# Side-chain swaps in an antibody Fv against tRNA 2-thiouridine synthesizing protein D

Target, bacterial tRNA 2-thiouridine synthesizing protein D: MHITIQLNVPPYTNEDVDTAIHLAETLLKKGHKVSIFLFADSVLATNKLVKPMRADRNLPSKLQELSNNGAEIHICGLCAQYRGITEDMKIDNSVFSGLPEMASLIYNSDRYINLMP

Starting Fv: VH: DVQLQESGPSLVKPSQTLSLTCSVTGDSVSNYNWSWIRKFPGNRLEYMGYVKNDGDTFYNPSLKSRISITRDTSKNQYYLDLNSVTTEDTATYYCANLTLDYWGQGTLVTVSA VL: DIVLTQSPATLSVTPGNSVSLSCRASQSISALLHWYQQKSHESPRLLIKYAQLRQSGIPSRFRGRGRGTRFRLSINSVETEDFGMYFCQQSLEPPFTFGGGTKLEIK

This is the structural model for those sequences.
Amino acid sequence: MHITIQLNVPPYTNEDVDTAIHLAETLLKKGHKVSIFLFADSVLATNKLVKPMRADRNLPSKLQELSNNGAEIHICGLCAQYRGITEDMKIDNSVFSGLPEMASLIYNSDRYINLMP
Amino acid sequence: DVQLQESGPSLVKPSQTLSLTCSVTGDSVSNYNWSWIRKFPGNRLEYMGYVKNDGDTFYNPSLKSRISITRDTSKNQYYLDLNSVTTEDTATYYCANLTLDYWGQGTLVTVSA
Amino acid sequence: DIVLTQSPATLSVTPGNSVSLSCRASQSISALLHWYQQKSHESPRLLIKYAQLRQSGIPSRFRGRGRGTRFRLSINSVETEDFGMYFCQQSLEPPFTFGGGTKLEIK
Repeated sequence: MHITIQLNVPPYTNEDVDTAIHLAETLLKKGHKVSIFLFADSVLATNKLVKPMRADRNLPSKLQELSNNGAEIHICGLCAQYRGITEDMKIDNSVFSGLPEMASLIYNSDRYINLMP
Repeated sequence: DVQLQESGPSLVKPSQTLSLTCSVTGDSVSNYNWSWIRKFPGNRLEYMGYVKNDGDTFYNPSLKSRISITRDTSKNQYYLDLNSVTTEDTATYYCANLTLDYWGQGTLVTVSA
Repeated sequence: DIVLTQSPATLSVTPGNSVSLSCRASQSISALLHWYQQKSHESPRLLIKYAQLRQSGIPSRFRGRGRGTRFRLSINSVETEDFGMYFCQQSLEPPFTFGGGTKLEIK
């Protein structure tokens, strides 16, 4: 299946990003196509310049590994702009996306999971 | 992993209905949204339409009166029916999921008298 | 319908050189532009989604860029297995139309 997971809440203080990473890892291992759409404060997890001291808190590296394993990483471009995250700061092989890409994912994905607070 | 295989006639006479089957293996047909695409001689690709798992369909306006896309969950298959074919419908037909990540091998269908 | 215009129609290149393929949309499609490779007697192979997301198993010499109406696919240091047809495709609105293709051939 093509499964899209939308995130909306800030990383590091909420477990939604960690939950989405675990879910995405499991779905990829089962042979599914996975897209992750980071919206609002969740885009902070995509800044590769953030270097947490603990490996289990290194969300940019975990998202990068998901992308390397075939996950499609969509980062709300406007949300990133308002938070000072630029093209060279985001994880590699990810795309700044907006409402057109979100609408396409909602309509065309086989499953769409919005992790709301 | 899901795998797709087209089957059906390779030759159809003008005015007949072209009927193709996409057999799905490795997962349930009900877990996906499905497309048909065709490639004409001369390398032009045309998106024909889709069926979603909720039953919603889209048919390319150029084909709307002639095309139907349906599925059968008991056989794990989905189908293309194209009515009233002409020689201009000669093409290689592909089944694929809606987001075009998974493609069948393609099947050449020739329409001639 | 959204029209995708690909140029050039044919691109001749010596292996080892770099090339750039163009796709132009008749209206803004944001990043909803995807690139496919098709070799003779094969099904289309998805290379790039959303203008720039390289798919699993696609070599890093393939790079996509663009947003809005103008998109490019670059292939650095073309290899002999890269020759074939390249198509762009939009997913903003159905029908999800394809470009006319660019044939990449050996010079």

All structures and changes in binding described here were predicted, not measured. Numbering is sequential along each chain; H: and L: mark the binder's heavy and light chains, and target residues have no prefix.

The heavy chain initially covered Met1, His2 and the Tyr107–Asp110 stretch, where a helix ends in a loop. On the light chain, CDR-L1 met helical Pro100, Glu101 and Ser104, while CDR-L2 lay across Glu72, His74 and Asn93–Val95. Each mutant was compared with the reference, the best design up to that point.

## The Asp110 loop and the neighbouring helix

H:p.Asn53Asp, in CDR-H2, ranked level with the starting design. The asparagine had only grazed Asp110 and Arg111, and the aspartate made no lasting contact. Although H:Asn33 lost its hydrogen bond to the Asn108 backbone, an extra negative charge seemed tolerable at this margin.

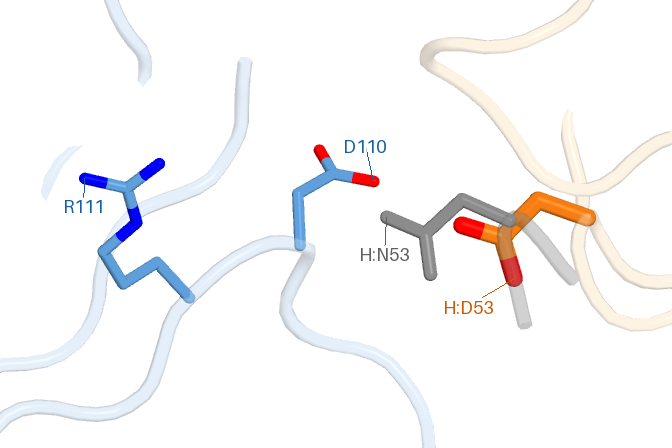
H:p.Asn53Asp beside Asp110 and Arg111, with the old side chain gray, the new one orange and target residues blue. In every panel, a dashed line is a polar contact in that particular model; the text follows the consensus of the predictions, so the two can differ.

L:p.Ser30Val, in CDR-L1, was predicted to impair binding. Serine had rested against Pro100 and hydrogen-bonded to Glu101; valine touched both but had no hydroxyl to offer. L:Tyr50 also lost contact with Glu101, and L:Arg67 its bond to the Phe96 backbone. A branched, nonpolar group may sit poorly beside the Glu101 carboxylate.

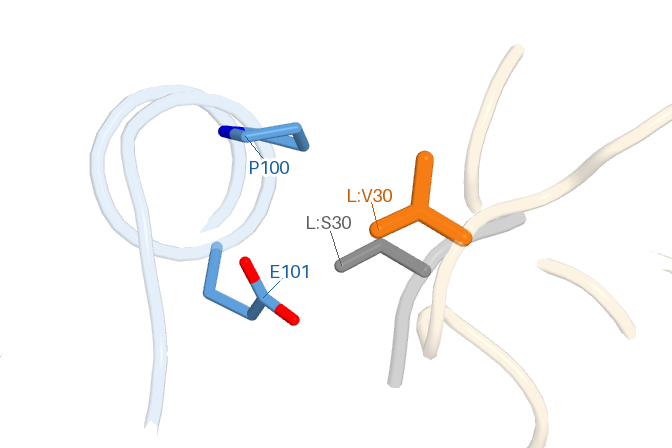
L:p.Ser30Val with Pro100 and Glu101.

In CDR-H3, H:p.Leu98Thr was predicted to be harmless. Leucine had leaned on Asn108, which the shorter threonine scarcely reached, suggesting that this contact contributed little.

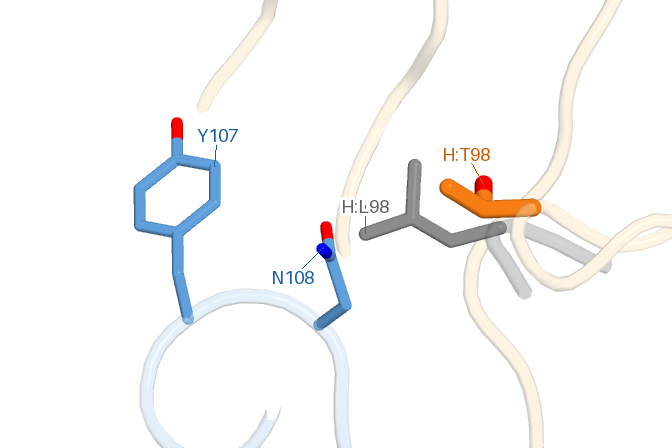
H:p.Leu98Thr near Tyr107 and Asn108.

## The strand surface and the helix ends

The mutant combining H:p.Tyr32Gly, L:p.Tyr50Gln and L:p.Leu53Tyr ranked far worse. The Fv adopted a different pose, in which the CDR-H1 glycine lacked tyrosine's contacts with Met1 and Asp110. In CDR-L2, L:Gln50 left His74 and hydrogen-bonded to Ser97 and the Phe96 backbone, while L:Tyr53 kept Val95 but lost Glu72 and Ser94. The new bonds apparently did not compensate for the lost packing, though no swap could be blamed individually.

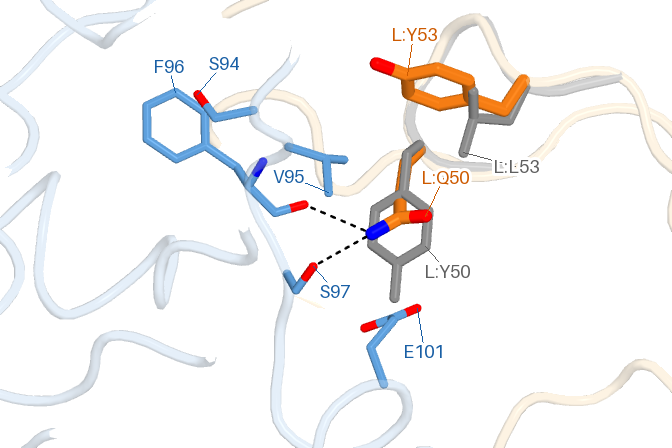
L:p.Tyr50Gln and L:p.Leu53Tyr with Ser94–Ser97 and Glu101, the old binder overlaid on the new pose.

The predicted effect of L:p.Ser30Lys was neutral. Lysine stayed against Pro100, but the serine's bond to Glu101 and that of L:Arg67 to Phe96 disappeared, just as with valine. Those losses alone therefore did not explain valine's penalty; a flexible, positive side chain may simply suit the acidic surroundings better.

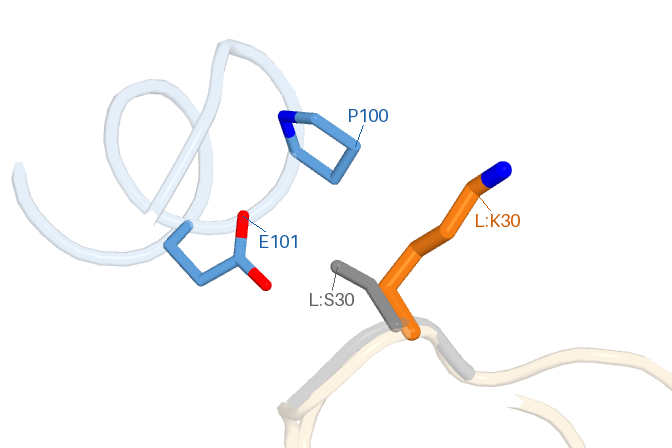
L:p.Ser30Lys beside Pro100 and Glu101.

H:p.Lys52Phe, in CDR-H2, had a strongly negative predicted effect. Lysine had lain along Tyr107 and donated a hydrogen bond to its backbone, which a rigid phenyl ring cannot do. The mutant could not be placed reliably on the target, so this explanation remained an inference.

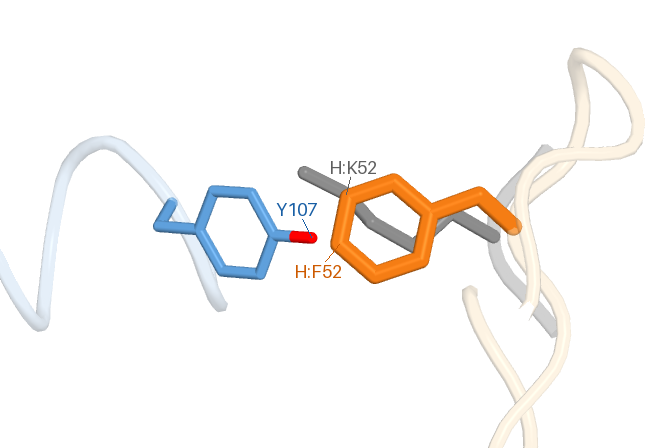
H:p.Lys52Phe at Tyr107, with the mutant overlaid on the earlier design's pose.

Together, H:p.Asp56Val, L:p.Lys49Leu and L:p.Tyr50Met ranked worse. The CDR-H2 valine lost aspartate's hydrogen bond to Tyr107, and the framework leucine touched Glu72 without lysine's salt bridge. Methionine retained His74 but not Glu101. Each swap removed a polar group, and their costs could not be separated.

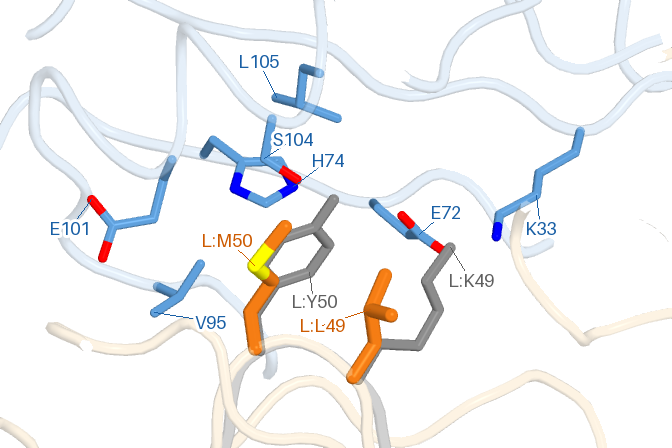
L:p.Tyr50Met and L:p.Lys49Leu near Glu72, His74 and Glu101.

H:p.Tyr32Met, H:p.Asp56Ser and L:p.Ser30Gly left the ranking essentially unchanged. Methionine still lay against Met1, but without tyrosine's hydrogen bond there or its contact with Asp110. H:Ser56 let go of Tyr107, and L:Gly30 only brushed Glu101. The original hydrogen bonds at these positions thus appeared dispensable.

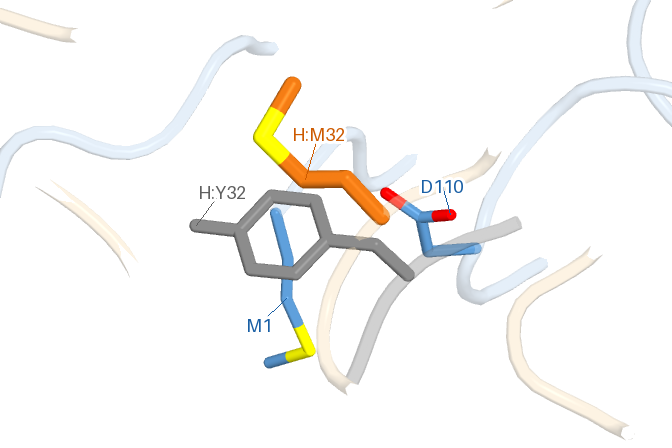
H:p.Tyr32Met with Met1 and Asp110.

## Asn108 and the surrounding surface

L:p.Phe96Tyr, in CDR-L3, was predicted to improve binding. Phenylalanine had made only glancing contact with Asn108, whereas tyrosine hydrogen-bonded to it. The added hydroxyl probably gave the target's amide a partner while preserving the fit of the ring. This mutant replaced the starting design as the reference.

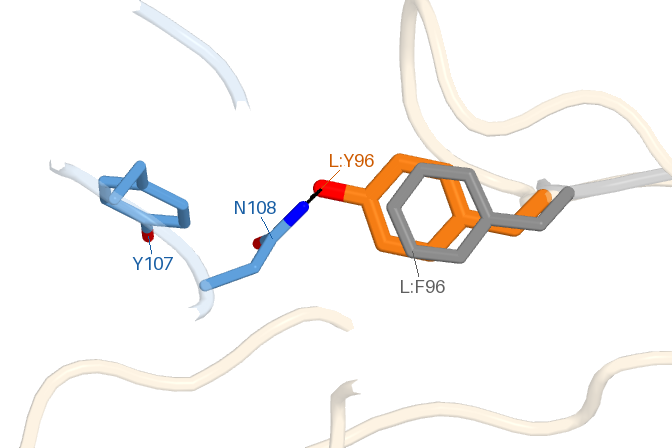
L:p.Phe96Tyr beside Tyr107 and Asn108.

The combination of L:p.Tyr50Gln, L:p.Leu53Ile and L:p.Tyr96Val was predicted to be very harmful. Valine, short and nonpolar, lost the bond to Asn108. Glutamine kept His74 but not Glu101, and isoleucine kept Glu72 and Val95 but not Ser94. The heavy chain also lost contacts with Met1 and Arg111, so the penalty may have arisen across the interface.

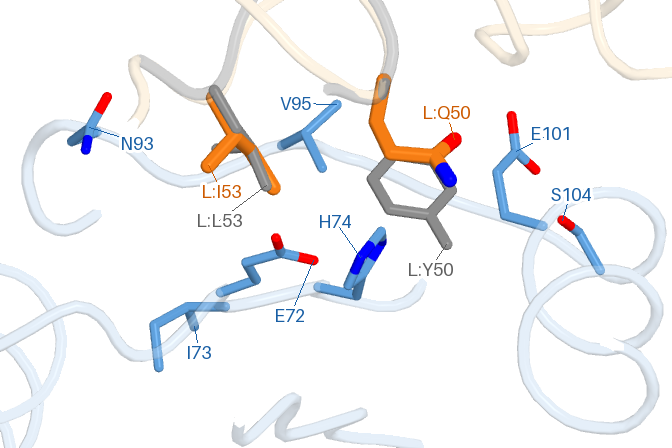
L:p.Leu53Ile and L:p.Tyr50Gln near Glu72, His74, Val95 and Glu101.

A mutant carrying H:p.Tyr50Gly, H:p.Asp56Gln and L:p.Lys49Val ranked alongside the reference. Both CDR-H2 positions lost their hydrogen bonds to Tyr107, and valine met Glu72 without a salt bridge. New contacts from H:Leu100 to His2 and Lys33 may have compensated. This tolerance cast suspicion on L:p.Tyr50Met in the earlier mutant that also replaced H:Asp56 and L:Lys49.

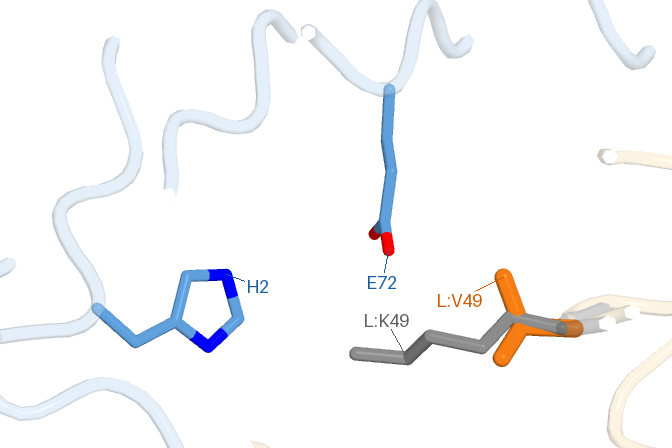
L:p.Lys49Val with His2 and Glu72.

For H:p.Tyr32Ser, L:p.Ala31Thr and L:p.Leu53Ile together, the predicted effect was positive. Serine gave up Met1 and hydrogen-bonded to Asp110, which also gained bonds from H:Asn33 and, through its backbone, H:Asn53. In CDR-L1, threonine kept alanine's backbone bond to Glu101 and added a side-chain bond to it, along with contact with Val95. Isoleucine retained leucine's partners and also reached Asn93.

Small hydroxyl groups suit exposed carboxylates, and these gains plausibly outweighed losses such as the bond from H:Thr99 to His2. No swap could be credited alone, and all three were carried into the new reference.

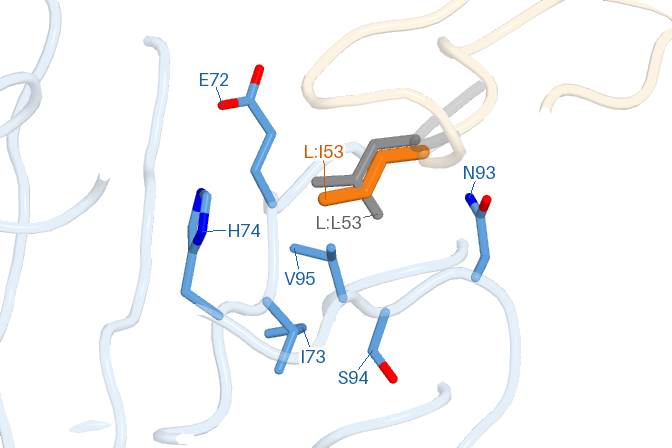
L:p.Leu53Ile against Glu72–His74 and Asn93–Val95.

## The Tyr107 and Asn93 edges

H:p.Tyr50Glu, H:p.Asp56Glu and H:p.Leu98Ile were jointly predicted to be harmless. H:Glu50 reproduced tyrosine's contact and hydrogen bond with Tyr107, and H:Ile98 stayed against Asn108, while H:Glu56 disengaged. An aromatic ring at H:50 appeared unnecessary.

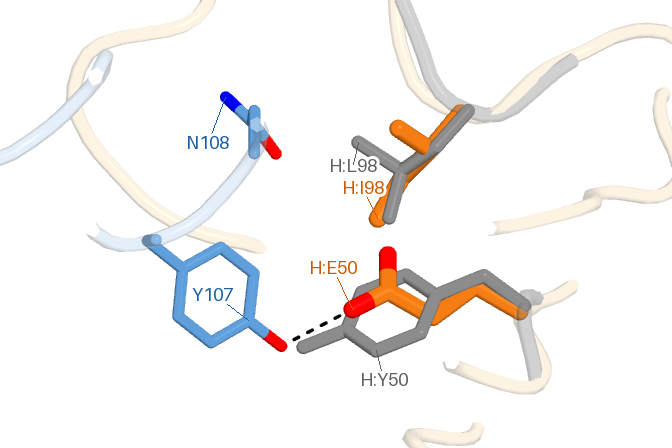
H:p.Tyr50Glu and H:p.Leu98Ile with Tyr107 and Asn108.

H:p.Asn53Tyr made no appreciable difference to the ranking. Asparagine's bond to the Asp110 backbone gave way to faint contact with Asp110 and Arg111. As with aspartate, the result suggested a permissive position at the rim.

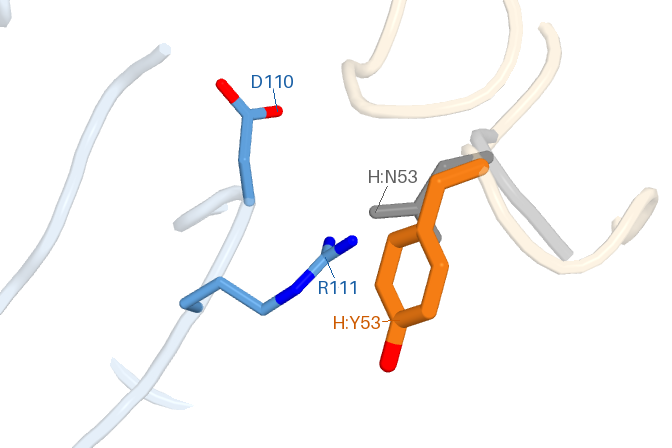
H:p.Asn53Tyr near Asp110 and Arg111.

In CDR-L2, L:p.Arg54Ser ranked about equal to the reference. Both residues bonded to Asn93 through their own backbone, which probably explained why side-chain length and charge mattered little.

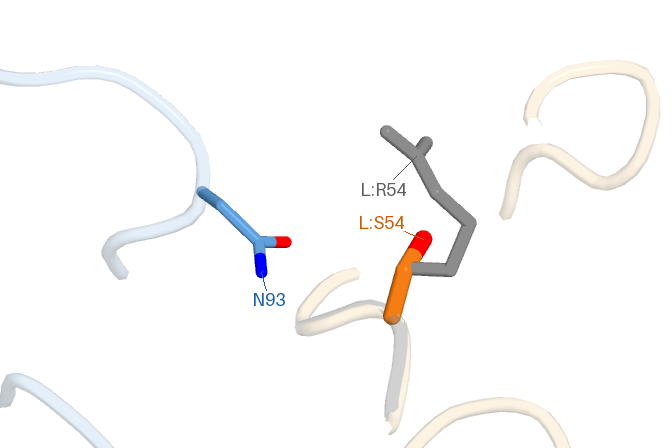
L:p.Arg54Ser beside Asn93.

H:p.Asp56Met, L:p.Ile53Tyr and L:p.Gln55Val were together predicted to impair binding severely. No dependable model of the complex emerged, leaving the new contacts unknown. The swaps removed the groups that had hydrogen-bonded to Tyr107 and Lys33, and put a large ring where isoleucine had fitted against Glu72 and Asn93–Val95. Because neutral mutants had lost both bonds, the ring was a plausible but unproven cause.

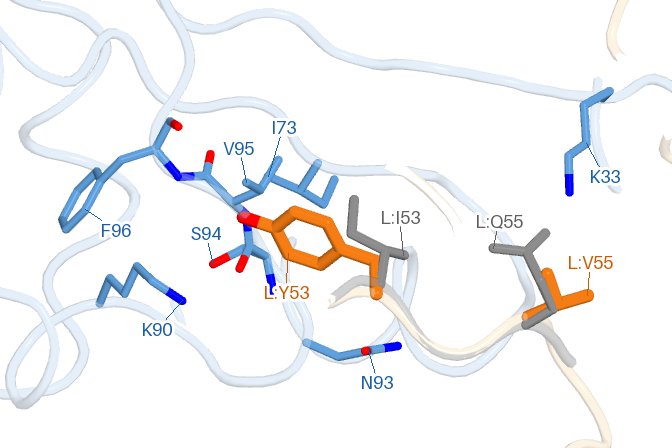
L:p.Ile53Tyr and L:p.Gln55Val near Lys33 and Asn93–Phe96, with the mutant overlaid on the earlier design's pose.

## The whole interface

The best design carried H:p.Tyr32Ser, L:p.Ala31Thr, L:p.Leu53Ile and L:p.Phe96Tyr. It ranked better than the starting Fv, and its interface was predicted with confidence.

Its sequence: VH: DVQLQESGPSLVKPSQTLSLTCSVTGDSVSNSNWSWIRKFPGNRLEYMGYVKNDGDTFYNPSLKSRISITRDTSKNQYYLDLNSVTTEDTATYYCANLTLDYWGQGTLVTVSA VL: DIVLTQSPATLSVTPGNSVSLSCRASQSISTLLHWYQQKSHESPRLLIKYAQIRQSGIPSRFRGRGRGTRFRLSINSVETEDFGMYFCQQSLEPPYTFGGGTKLEIK

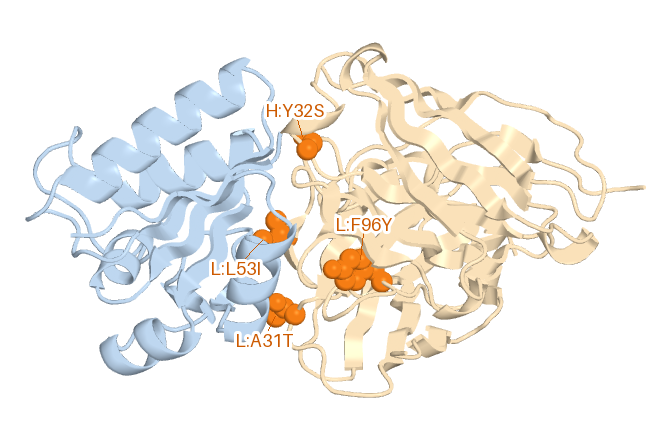
The final complex, with the target pale blue, the binder pale orange and side chains that differ from the start as orange spheres.

The predictions favored hydroxyl groups within reach of the target's polar side chains. The clearest case was L:Tyr96 at Asn108; H:Ser32 at Asp110 and L:Thr31 at Glu101 were supported only as a set with L:Ile53. They also favored keeping H:Lys52 at the Tyr107 backbone and, on evidence from combined swaps, L:Tyr50 against His74 and an aliphatic residue at L:53 against Glu72 and Val95. H:50, H:53, H:56, H:98, L:49 and L:54 each tolerated some replacement. The choices to avoid, by these predictions, were phenylalanine at H:52 and valine at L:30 and, less certainly, tyrosine at L:53 or loss of the ring at L:50 or L:96.